The target is an antibiotic biosynthesis monooxygenase from Cupriavidus, or possibly one domain of it. The site spans helices and neighbouring strands, with a mixture of charged and hydrophobic side chains.

Target sequence: MLAVVAQIKVKPGAEAEFEKVAAELVAASRQEKGCLEYTLWRTAETGLYAFTEKYRDADAVDAHRKSEHFRSIGKAMGAFMDGPPNVLRLSAI

The binder is a nanobody, which starts as: QVQLVESGGGSVQPGESLRLSCQASGRISSLDDMAWYRQAPGKQRELVARIASDGSTLYGDSAWGRFTISRDNTRNTVYLQMTSLNVEDTAVYYCNGEKYPGPSYFDFTEYWGRGTQVTVSS

This is the structural model for those sequences.
């Protein structure tokens, strides 16, 4: 079992639009066969968000990254982001 | 133009080892991620191992504990050390590379090698 934590900073004023597009990514990602969890979180800091994601195996993580919805919706979501995400890739002990 | 060239494939007996190499050449001086995939007859291509530019690795279930991915960033070369091979490891092994254009995490260019055959038979 593998996990990803992606921290994302959003451009000031773009929070509502980011959340709308990111919700589409969450919905599509949850339909992936090997995706066990996909959740967007607000933090206490305005404009700072996190995704938490869980996958059955490495092929599932790869399928997510190669999916049309990751690339397409992710590109649309990137317009509202203030820089690249900070991504932590985790393996279950 | 970027070319990925695999080498080190061949025929071996069960229990033996092989080391695959893949060198990137052409206009790209470095790749952000490099990986090995494989495709056995009648099966879908699957991830064997991936290594990022910072050295962090990800292994598929079929490779875990037996295979080791490594890279030489100076030469844009990725290696796959395979040990304890069995007949189920018989496949064409493909080198893969990804290049991120600037800061975009979601928009990357993907490159594939032609593949090298690995055959494990008694």
């Amino acid at each position: 079992m593998l996990a990803v934590v992606a921290q994302i900073k959003v451009k000031p004023g773009a929070e509502a639009e980011f959340e709308k597009v990111a919700a589409e990514l969450v919905a599509a990602s949850r339909q992936e066969k090997g995706c066990l969890e996909y959740t967007l979180w607000r933090t206490a800091e305005t404009g700072l968000y996190a995704f938490t994601e869980k996958y059955r195996d490495a092929d599932a993580v790869d399928a997510h990254r190669k999916s049309e919805h990751f690339r397409s919706i992710g590109k649309a979501m990137g317009a509202f982001m203030d820089g690249p995400p900070n991504v932590l890739r985790l393996s279950a002990i | 133009q970027v070319q990925l060239v695999e080498s080190g494939g061949g025929s071996v007996q069960p229990g033996e080892s092989l080391r695959l190499s893949c060198q990137a050449s052409g206009r790209i001086s470095s790749l952000d991620d490099m990986a090995w995939y494989r495709q056995a007859p009648g099966k879908q291509r699957e991830l064997v191992a991936r290594i990022a530019s910072d050295g962090s690795t990800l292994y598929g279930d079929s490779a875990w504990g037996r295979f080791t991915i490594s890279r030489d960033n100076t030469r844009n070369t990725v290696y796959l050390q395979m040990t304890s091979l069995n007949v189920e490891d018989t496949a064409v092994y493909y080198c893969n590379g990804e290049k991120y254009p600037g800061p975009s995490y979601f928009d990357f260019t993907e490159y594939w090698g032609r593949g090298t055959q690995v055959t494990v038979s008694s």

Every structure and outcome here comes from prediction, and none has been measured. Residues are numbered sequentially along each chain, not by an antibody scheme. Substitutions are always in the binder, and each mutant is compared with its parent, the best design so far.

## Mutant 1: three CDR3 positions

What happens with Pro103→Gly, Phe106→Tyr and Asp107→Asn together?

Result: The mutant ranks better and becomes the parent. Tyr106 keeps the phenylalanine's contacts with target Phe70, Gly74, Met77 and Met81, and adds target Ile8 and Pro85. Positions 103 and 107 only graze the target, before and after. This mutant alone cannot show which substitution helps.

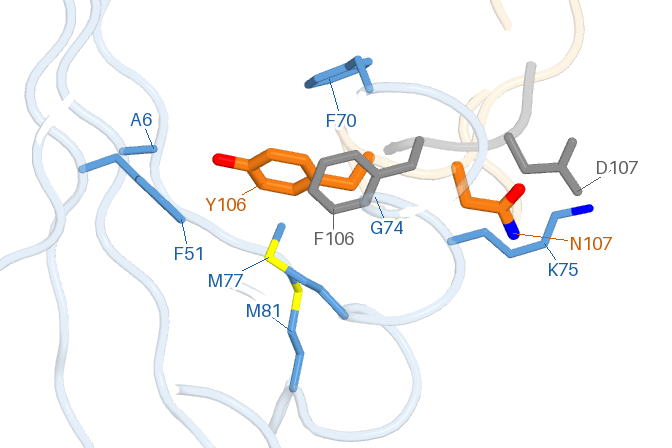
Phe106→Tyr and Asp107→Asn, with old side chains in gray, new ones in orange, and target residues including Phe70, Lys75 and Met77 in blue. The close-ups each come from a single predicted structure, whose polar contacts are dashed; the text follows the consensus of the predictions, so the two can differ.

## Mutant 2: position 106

How does Tyr106→Phe fare, with Gly103 and Asn107 retained?

Result: It ranks worse, so Tyr106 stays. Phenylalanine gives up the contacts with target Ile8 and Pro85, and binder Tyr100 loses its hydrogen bond to target Arg89. This reversal isolates the tyrosine's hydroxyl as a contributor to the parent's rank.

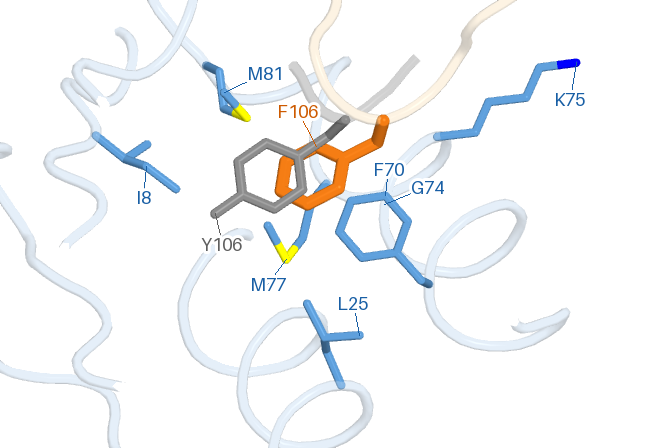
Tyr106→Phe among target Ile8, Phe70, Met77 and Met81.

## Mutant 3: position 110

What does Glu110→Tyr do in CDR3?

Result: This mutant ranks far worse and is dropped. The parent's Glu110 forms salt bridges with target Lys66 and Arg71, whereas the tyrosine version cannot be placed reliably on the target. A neutral ring probably cannot replace a carboxylate between two positive charges.

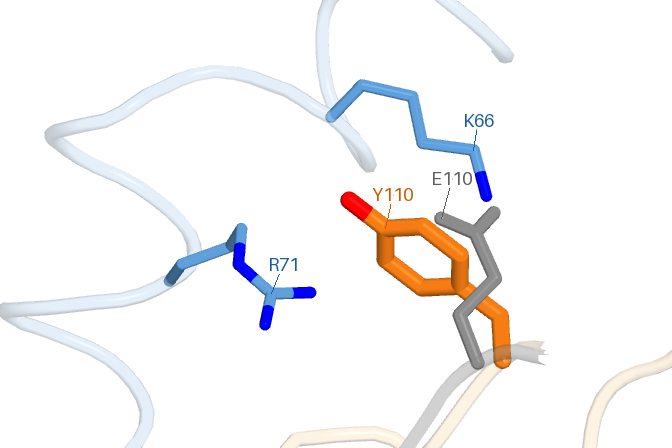
Glu110→Tyr beside target Lys66 and Arg71.

## Mutant 4: all three CDRs

What follows from combining Asp33→His, Arg50→Gln and Glu98→Val?

Result: The combination ranks far worse, and the parent stands. No dependable complex emerges. All three original residues make salt bridges: Asp33 with target Arg89, Arg50 with target Asp62, and Glu98 with target Arg65 and Lys66. Lost charge pairing is a likely cause, though each substitution's share is unknown.

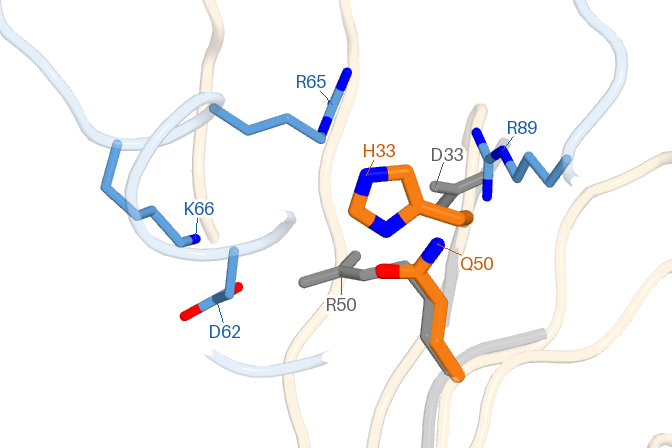
Arg50→Gln and Asp33→His, laid onto the parent's pose, near target Asp62, Arg65, Lys66 and Arg89.

## Mutant 5: position 108

How does Phe108→Leu in CDR3 compare with the parent?

Result: Leucine ranks worse and is not kept. The parent's ring lies against target Arg65, Phe70 and Arg71, while the mutant's placement is uncertain. A flat aromatic face may suit these arginines and the neighbouring ring better than a branched aliphatic group does.

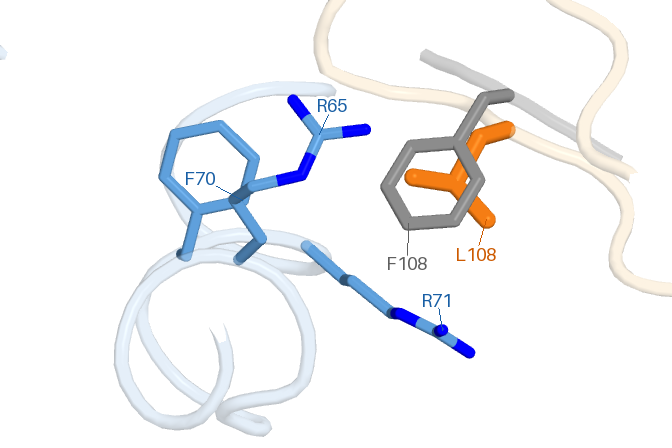
Phe108→Leu next to target Arg65, Phe70 and Arg71.

## Mutant 6: position 106

What is the effect of Tyr106→Ile?

Result: The design ranks far worse, so tyrosine remains. Tyr106 occupies a pocket lined by target Ile8, Phe70, Met77 and Met81, and with isoleucine there is no convincing pose. Although hydrophobic, this shorter, branched side chain probably fills the space poorly.

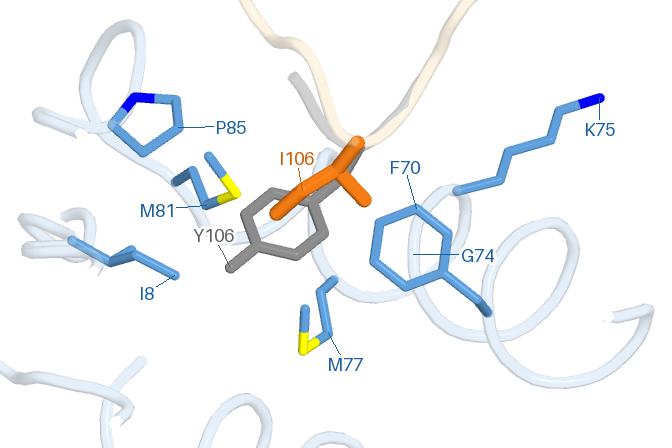
Tyr106→Ile with target Ile8, Phe70, Met77, Met81 and Pro85.

## Mutant 7: position 110

Where does Glu110→Gly leave the design?

Result: It ranks far worse, and Glu110 is retained. Glycine has no side chain to pair with target Lys66 and Arg71, and the complex becomes uncertain. Since a large and a tiny neutral residue both fare badly here, the missing charge is a plausible common cause.

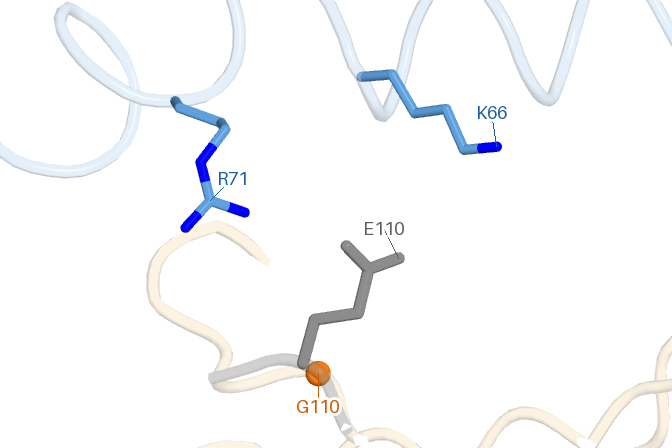
Glu110→Gly near target Lys66 and Arg71.

## Mutant 8: CDR2 and CDR3

What comes of Leu58→Glu, Thr109→Asp and Glu110→Asp?

Result: Together they rank worse and are discarded, yielding no trustworthy pose. In the parent, Leu58 rests on target Leu2 and Ala58, and Thr109 has no consistent contact. Glu58 brings charge to a nonpolar patch, while Asp110 keeps its charge but has less reach toward target Lys66 and Arg71. Any of the three could be responsible.

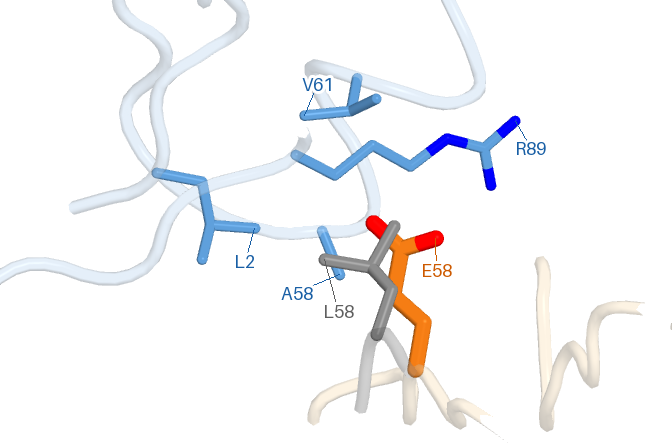
Leu58→Glu with target Leu2, Ala58, Val61 and Arg89.

## Mutant 9: position 105

How does the design respond to Tyr105→Trp in CDR3?

Result: Its rank is about the same, and the parent keeps Tyr105. Tyrosine hydrogen-bonds to target Arg65 and touches target Phe70 and Val87. With tryptophan the pose shifts, and the ring meets target Phe70, Met77, Met81 and Pro85, among others. Salt bridges to target Arg89 and Lys66 are lost elsewhere, perhaps cancelling the new packing.

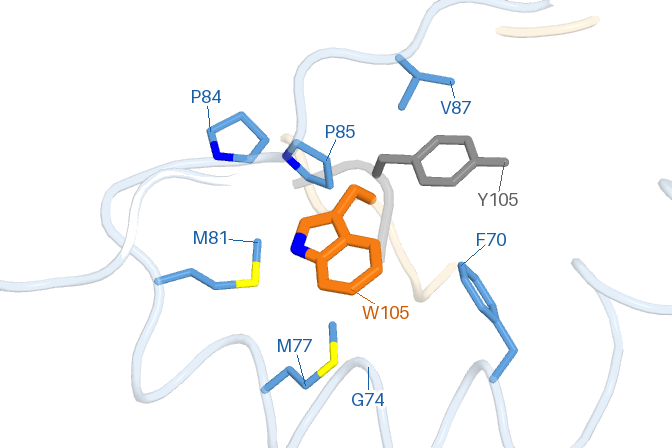
Tyr105→Trp among target Phe70, Met77, Met81, Pro84 and Pro85.

## Mutant 10: position 104

What does Ser104→Asn change in CDR3?

Result: Asparagine ranks better and is carried forward. Serine only brushes target Pro85, whereas the longer Asn104 packs against target Met81 and Pro85. Binder Tyr106 also trades some contacts for packing on target Phe51 and a hydrogen bond to target Glu53, so part of the benefit may come from reseating the loop.

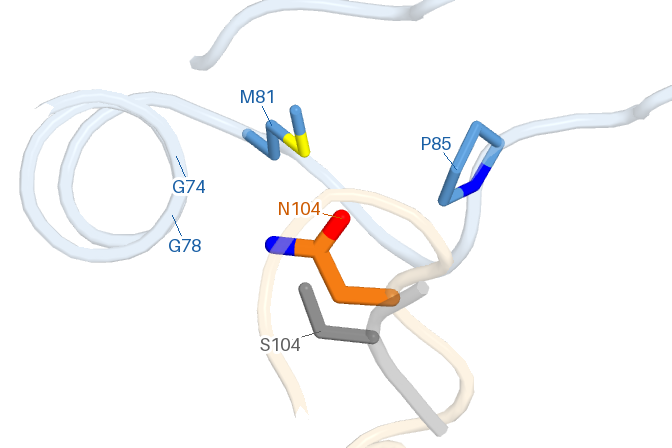
Ser104→Asn beside target Met81 and Pro85.

## Mutant 11: CDR2 and CDR3

How do Tyr59→Arg, Tyr106→Ala and Phe108→Tyr fare together?

Result: The trio ranks far worse and is set aside, with no reliable complex predicted. In the parent, Tyr59 hardly reaches target Ala58, Phe108 lies on target Arg65, Phe70 and Arg71, and Tyr106 fills the pocket. Emptying that pocket with alanine is a plausible cause, but the substitutions are not separated here.

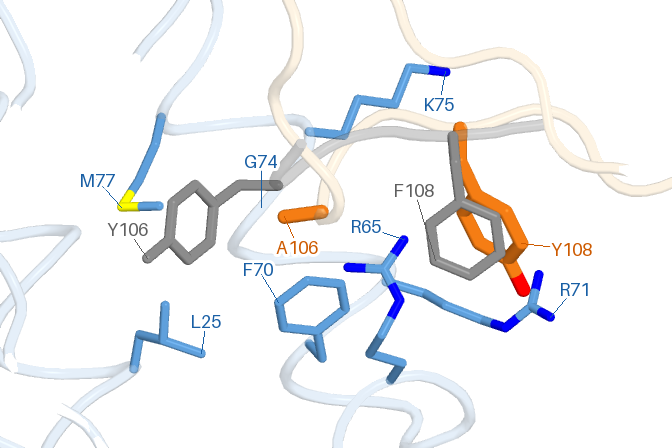
Tyr106→Ala and Phe108→Tyr, laid onto the parent's pose, with target Arg65, Phe70, Arg71 and Met77.

## Mutant 12: position 106

What does Tyr106→Phe do now that Asn104 is present?

Result: Phenylalanine again ranks worse, leaving the parent unchanged. Its ring still sits among target Ile8, Phe51, Phe70 and Met77, but it loses target Ala6 and cannot hydrogen-bond to target Glu53. That bond probably helps, although tyrosine is also preferred in the earlier parent, which lacks it.

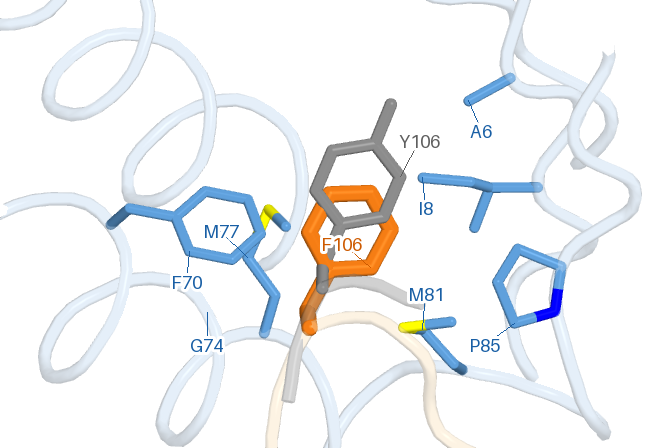
Tyr106→Phe with target Ala6, Ile8, Phe70, Met77 and Met81.

## Mutant 13: all three CDRs

What happens when Asp33→Asn, Leu58→His and Gly103→Ser are combined?

Result: This mutant ranks far worse and is not kept. Its position on the target is unresolved. Asn33 removes the charge that pairs with target Arg89, His58 is more polar than the leucine on target Leu2 and Ala58, and Ser103 may restrict the loop near target Pro84 and Pro85. Their effects cannot be told apart.

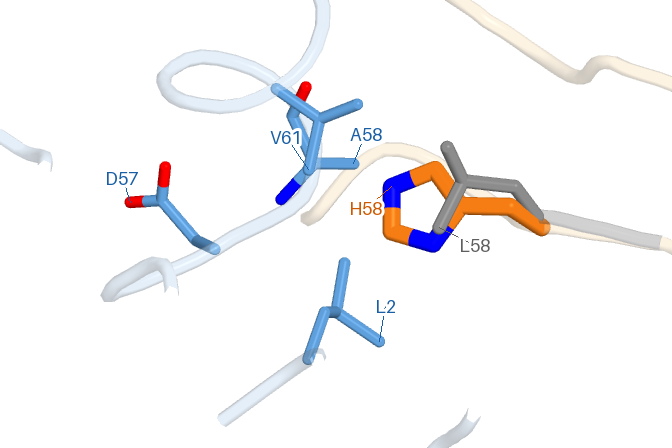
Leu58→His, laid onto the parent's pose, near target Leu2, Asp57, Ala58 and Val61.

## Mutant 14: position 108

How does Phe108→Tyr do on its own?

Result: It ranks better, making this mutant the parent. The ring still lies against target Arg65, Phe70 and Arg71, and Tyr108 adds hydrogen bonds to target Arg71 and the backbone of target Arg65. The hydroxyl appears to gain polar partners at no cost to packing.

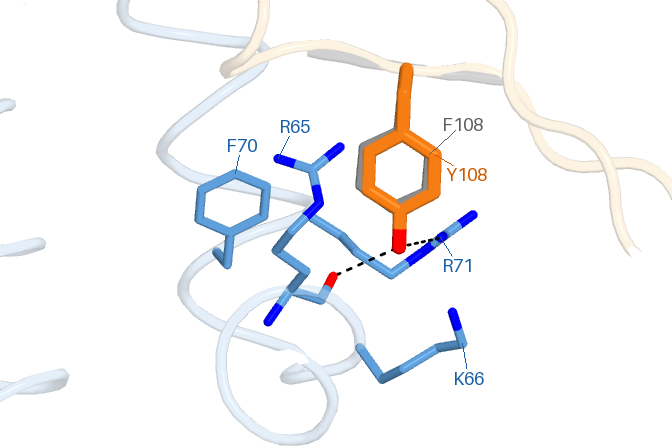
Phe108→Tyr with target Arg65, Lys66, Phe70 and Arg71.

## Mutant 15: position 58

What is the effect of Leu58→Glu alone?

Result: Glutamate ranks worse, so Leu58 stays. Leucine packs against target Leu2 and Ala58, while glutamate only skims them and target Val61. A carboxylate, which favors water, is probably a poor partner for this nonpolar patch.

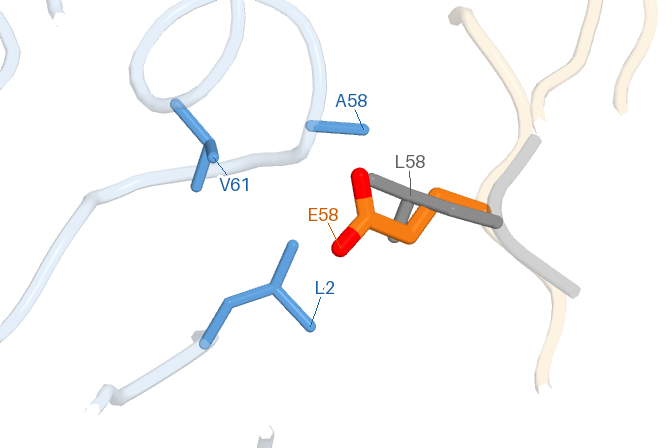
Leu58→Glu beside target Leu2, Ala58 and Val61.

## Mutant 16: position 107

Where does Asn107→Ser place the design?

Result: The mutant ranks better and takes over as parent. Asparagine rests on target Lys75, whereas serine makes only glancing contact with target Gly74 and Lys75. Elsewhere, binder Leu58 gains target Val61 and binder Asn104 loses target Pro85. These contacts do not clearly explain the gain.

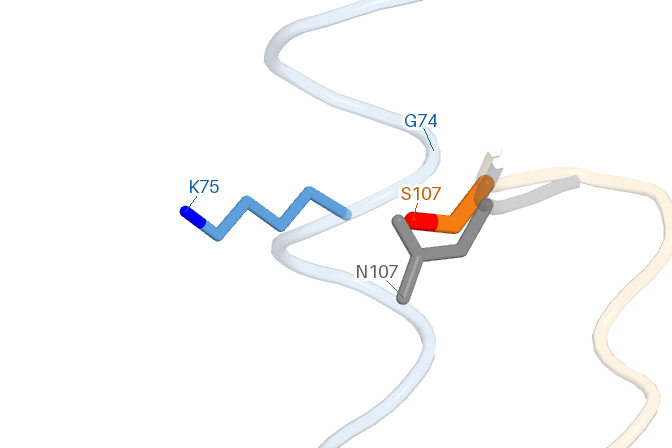
Asn107→Ser near target Gly74 and Lys75.

## Mutant 17: position 105

What comes of Tyr105→Arg?

Result: Arginine ranks far worse and is rejected. Tyr105 now packs against target Val4, Arg65, Val87 and Arg89. Arg105 retains only the packing on target Val87 and brings positive charge close to both target arginines, so repulsion is a likely cause. Binder Tyr106 also loses its hydrogen bond to target Glu53.

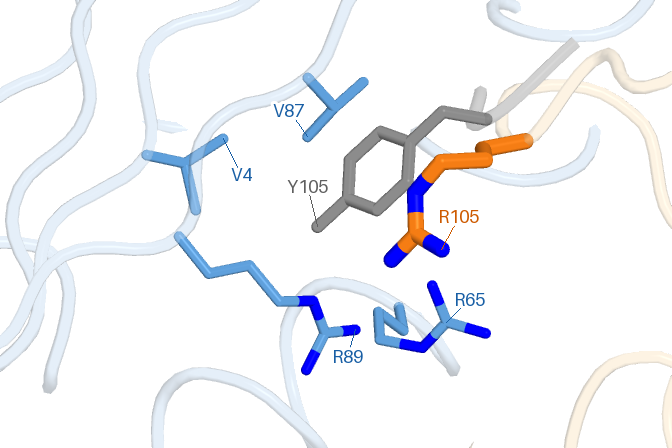
Tyr105→Arg among target Val4, Arg65, Val87 and Arg89.

## Mutant 18: position 58

How does Leu58→Glu fare in the parent carrying Ser107?

Result: Here it ranks far worse, and leucine is again retained. Leu58 covers target Leu2, Ala58 and Val61, while glutamate scarcely meets target Ala58 and Arg89. Binder Tyr105 also loses its packing on target Val4. The larger penalty may reflect having more nonpolar contact to lose.

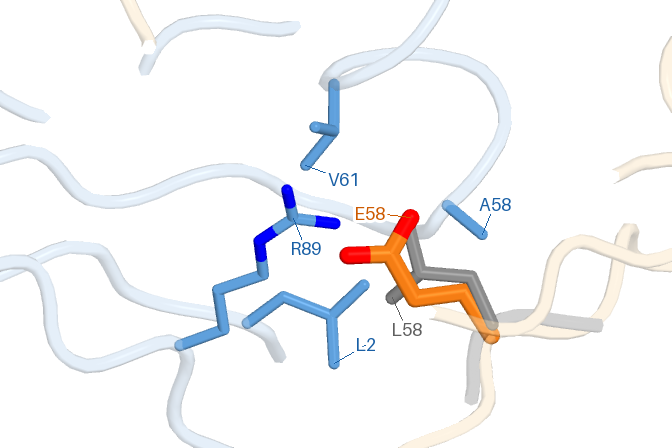
Leu58→Glu near target Leu2, Ala58, Val61 and Arg89.

## Mutant 19: position 33

What does Asp33→Glu do in CDR1?

Result: The rank is essentially unchanged, and Asp33 stays. Either acid forms a salt bridge with target Arg89, although binder Tyr105 stops packing on that arginine in the mutant. The position seems to tolerate extra length when its charge is preserved.

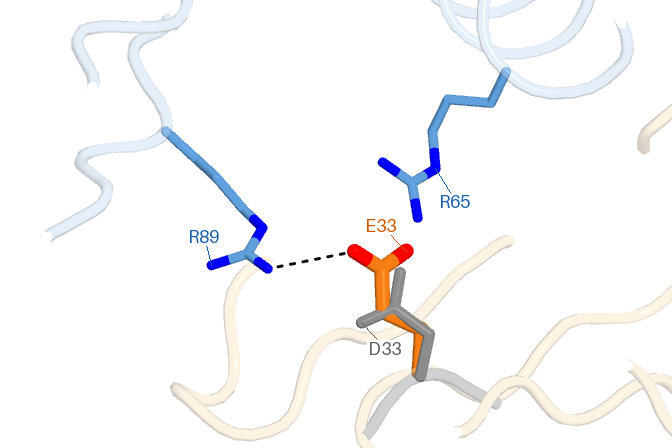
Asp33→Glu with target Arg65 and Arg89.

## The resulting design

The best design overall is mutant 16: QVQLVESGGGSVQPGESLRLSCQASGRISSLDDMAWYRQAPGKQRELVARIASDGSTLYGDSAWGRFTISRDNTRNTVYLQMTSLNVEDTAVYYCNGEKYPGGNYYSYTEYWGRGTQVTVSS

It ranks far better than the starting nanobody, and its interface is predicted with confidence. Its differences from the start all lie in CDR3: Pro103→Gly, Ser104→Asn, Phe106→Tyr, Asp107→Ser and Phe108→Tyr.

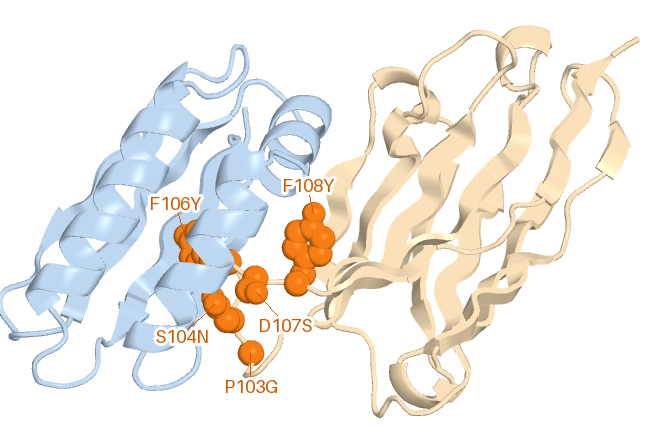
The whole final complex, with the target in pale blue, the binder in pale orange and side chains that differ from the start as orange spheres.

What does this target want from a binder?

The predictions favor an aromatic core in CDR3. Tyrosine is preferred at binder position 106, where it fills a hydrophobic pocket and hydrogen-bonds to target Glu53, and at 108, where it packs and hydrogen-bonds along target Arg65 and Arg71. Binder position 105 accepts tyrosine or tryptophan. Asn104 and Ser107 are favored alongside these rings, the latter for unclear reasons.

Around that core, the predictions favor nonpolar Leu58 against target Leu2, Ala58 and Val61, together with complementary charges. Binder Glu110 pairs with target Lys66 and Arg71, and either acid at binder position 33 pairs with target Arg89. Binder Arg50 and Glu98 also form salt bridges, though neither is tested alone. The choices to avoid, by these predictions, are aliphatic side chains at 106 or 108, arginine at 105, glutamate at 58 and loss of the negative charge at 110.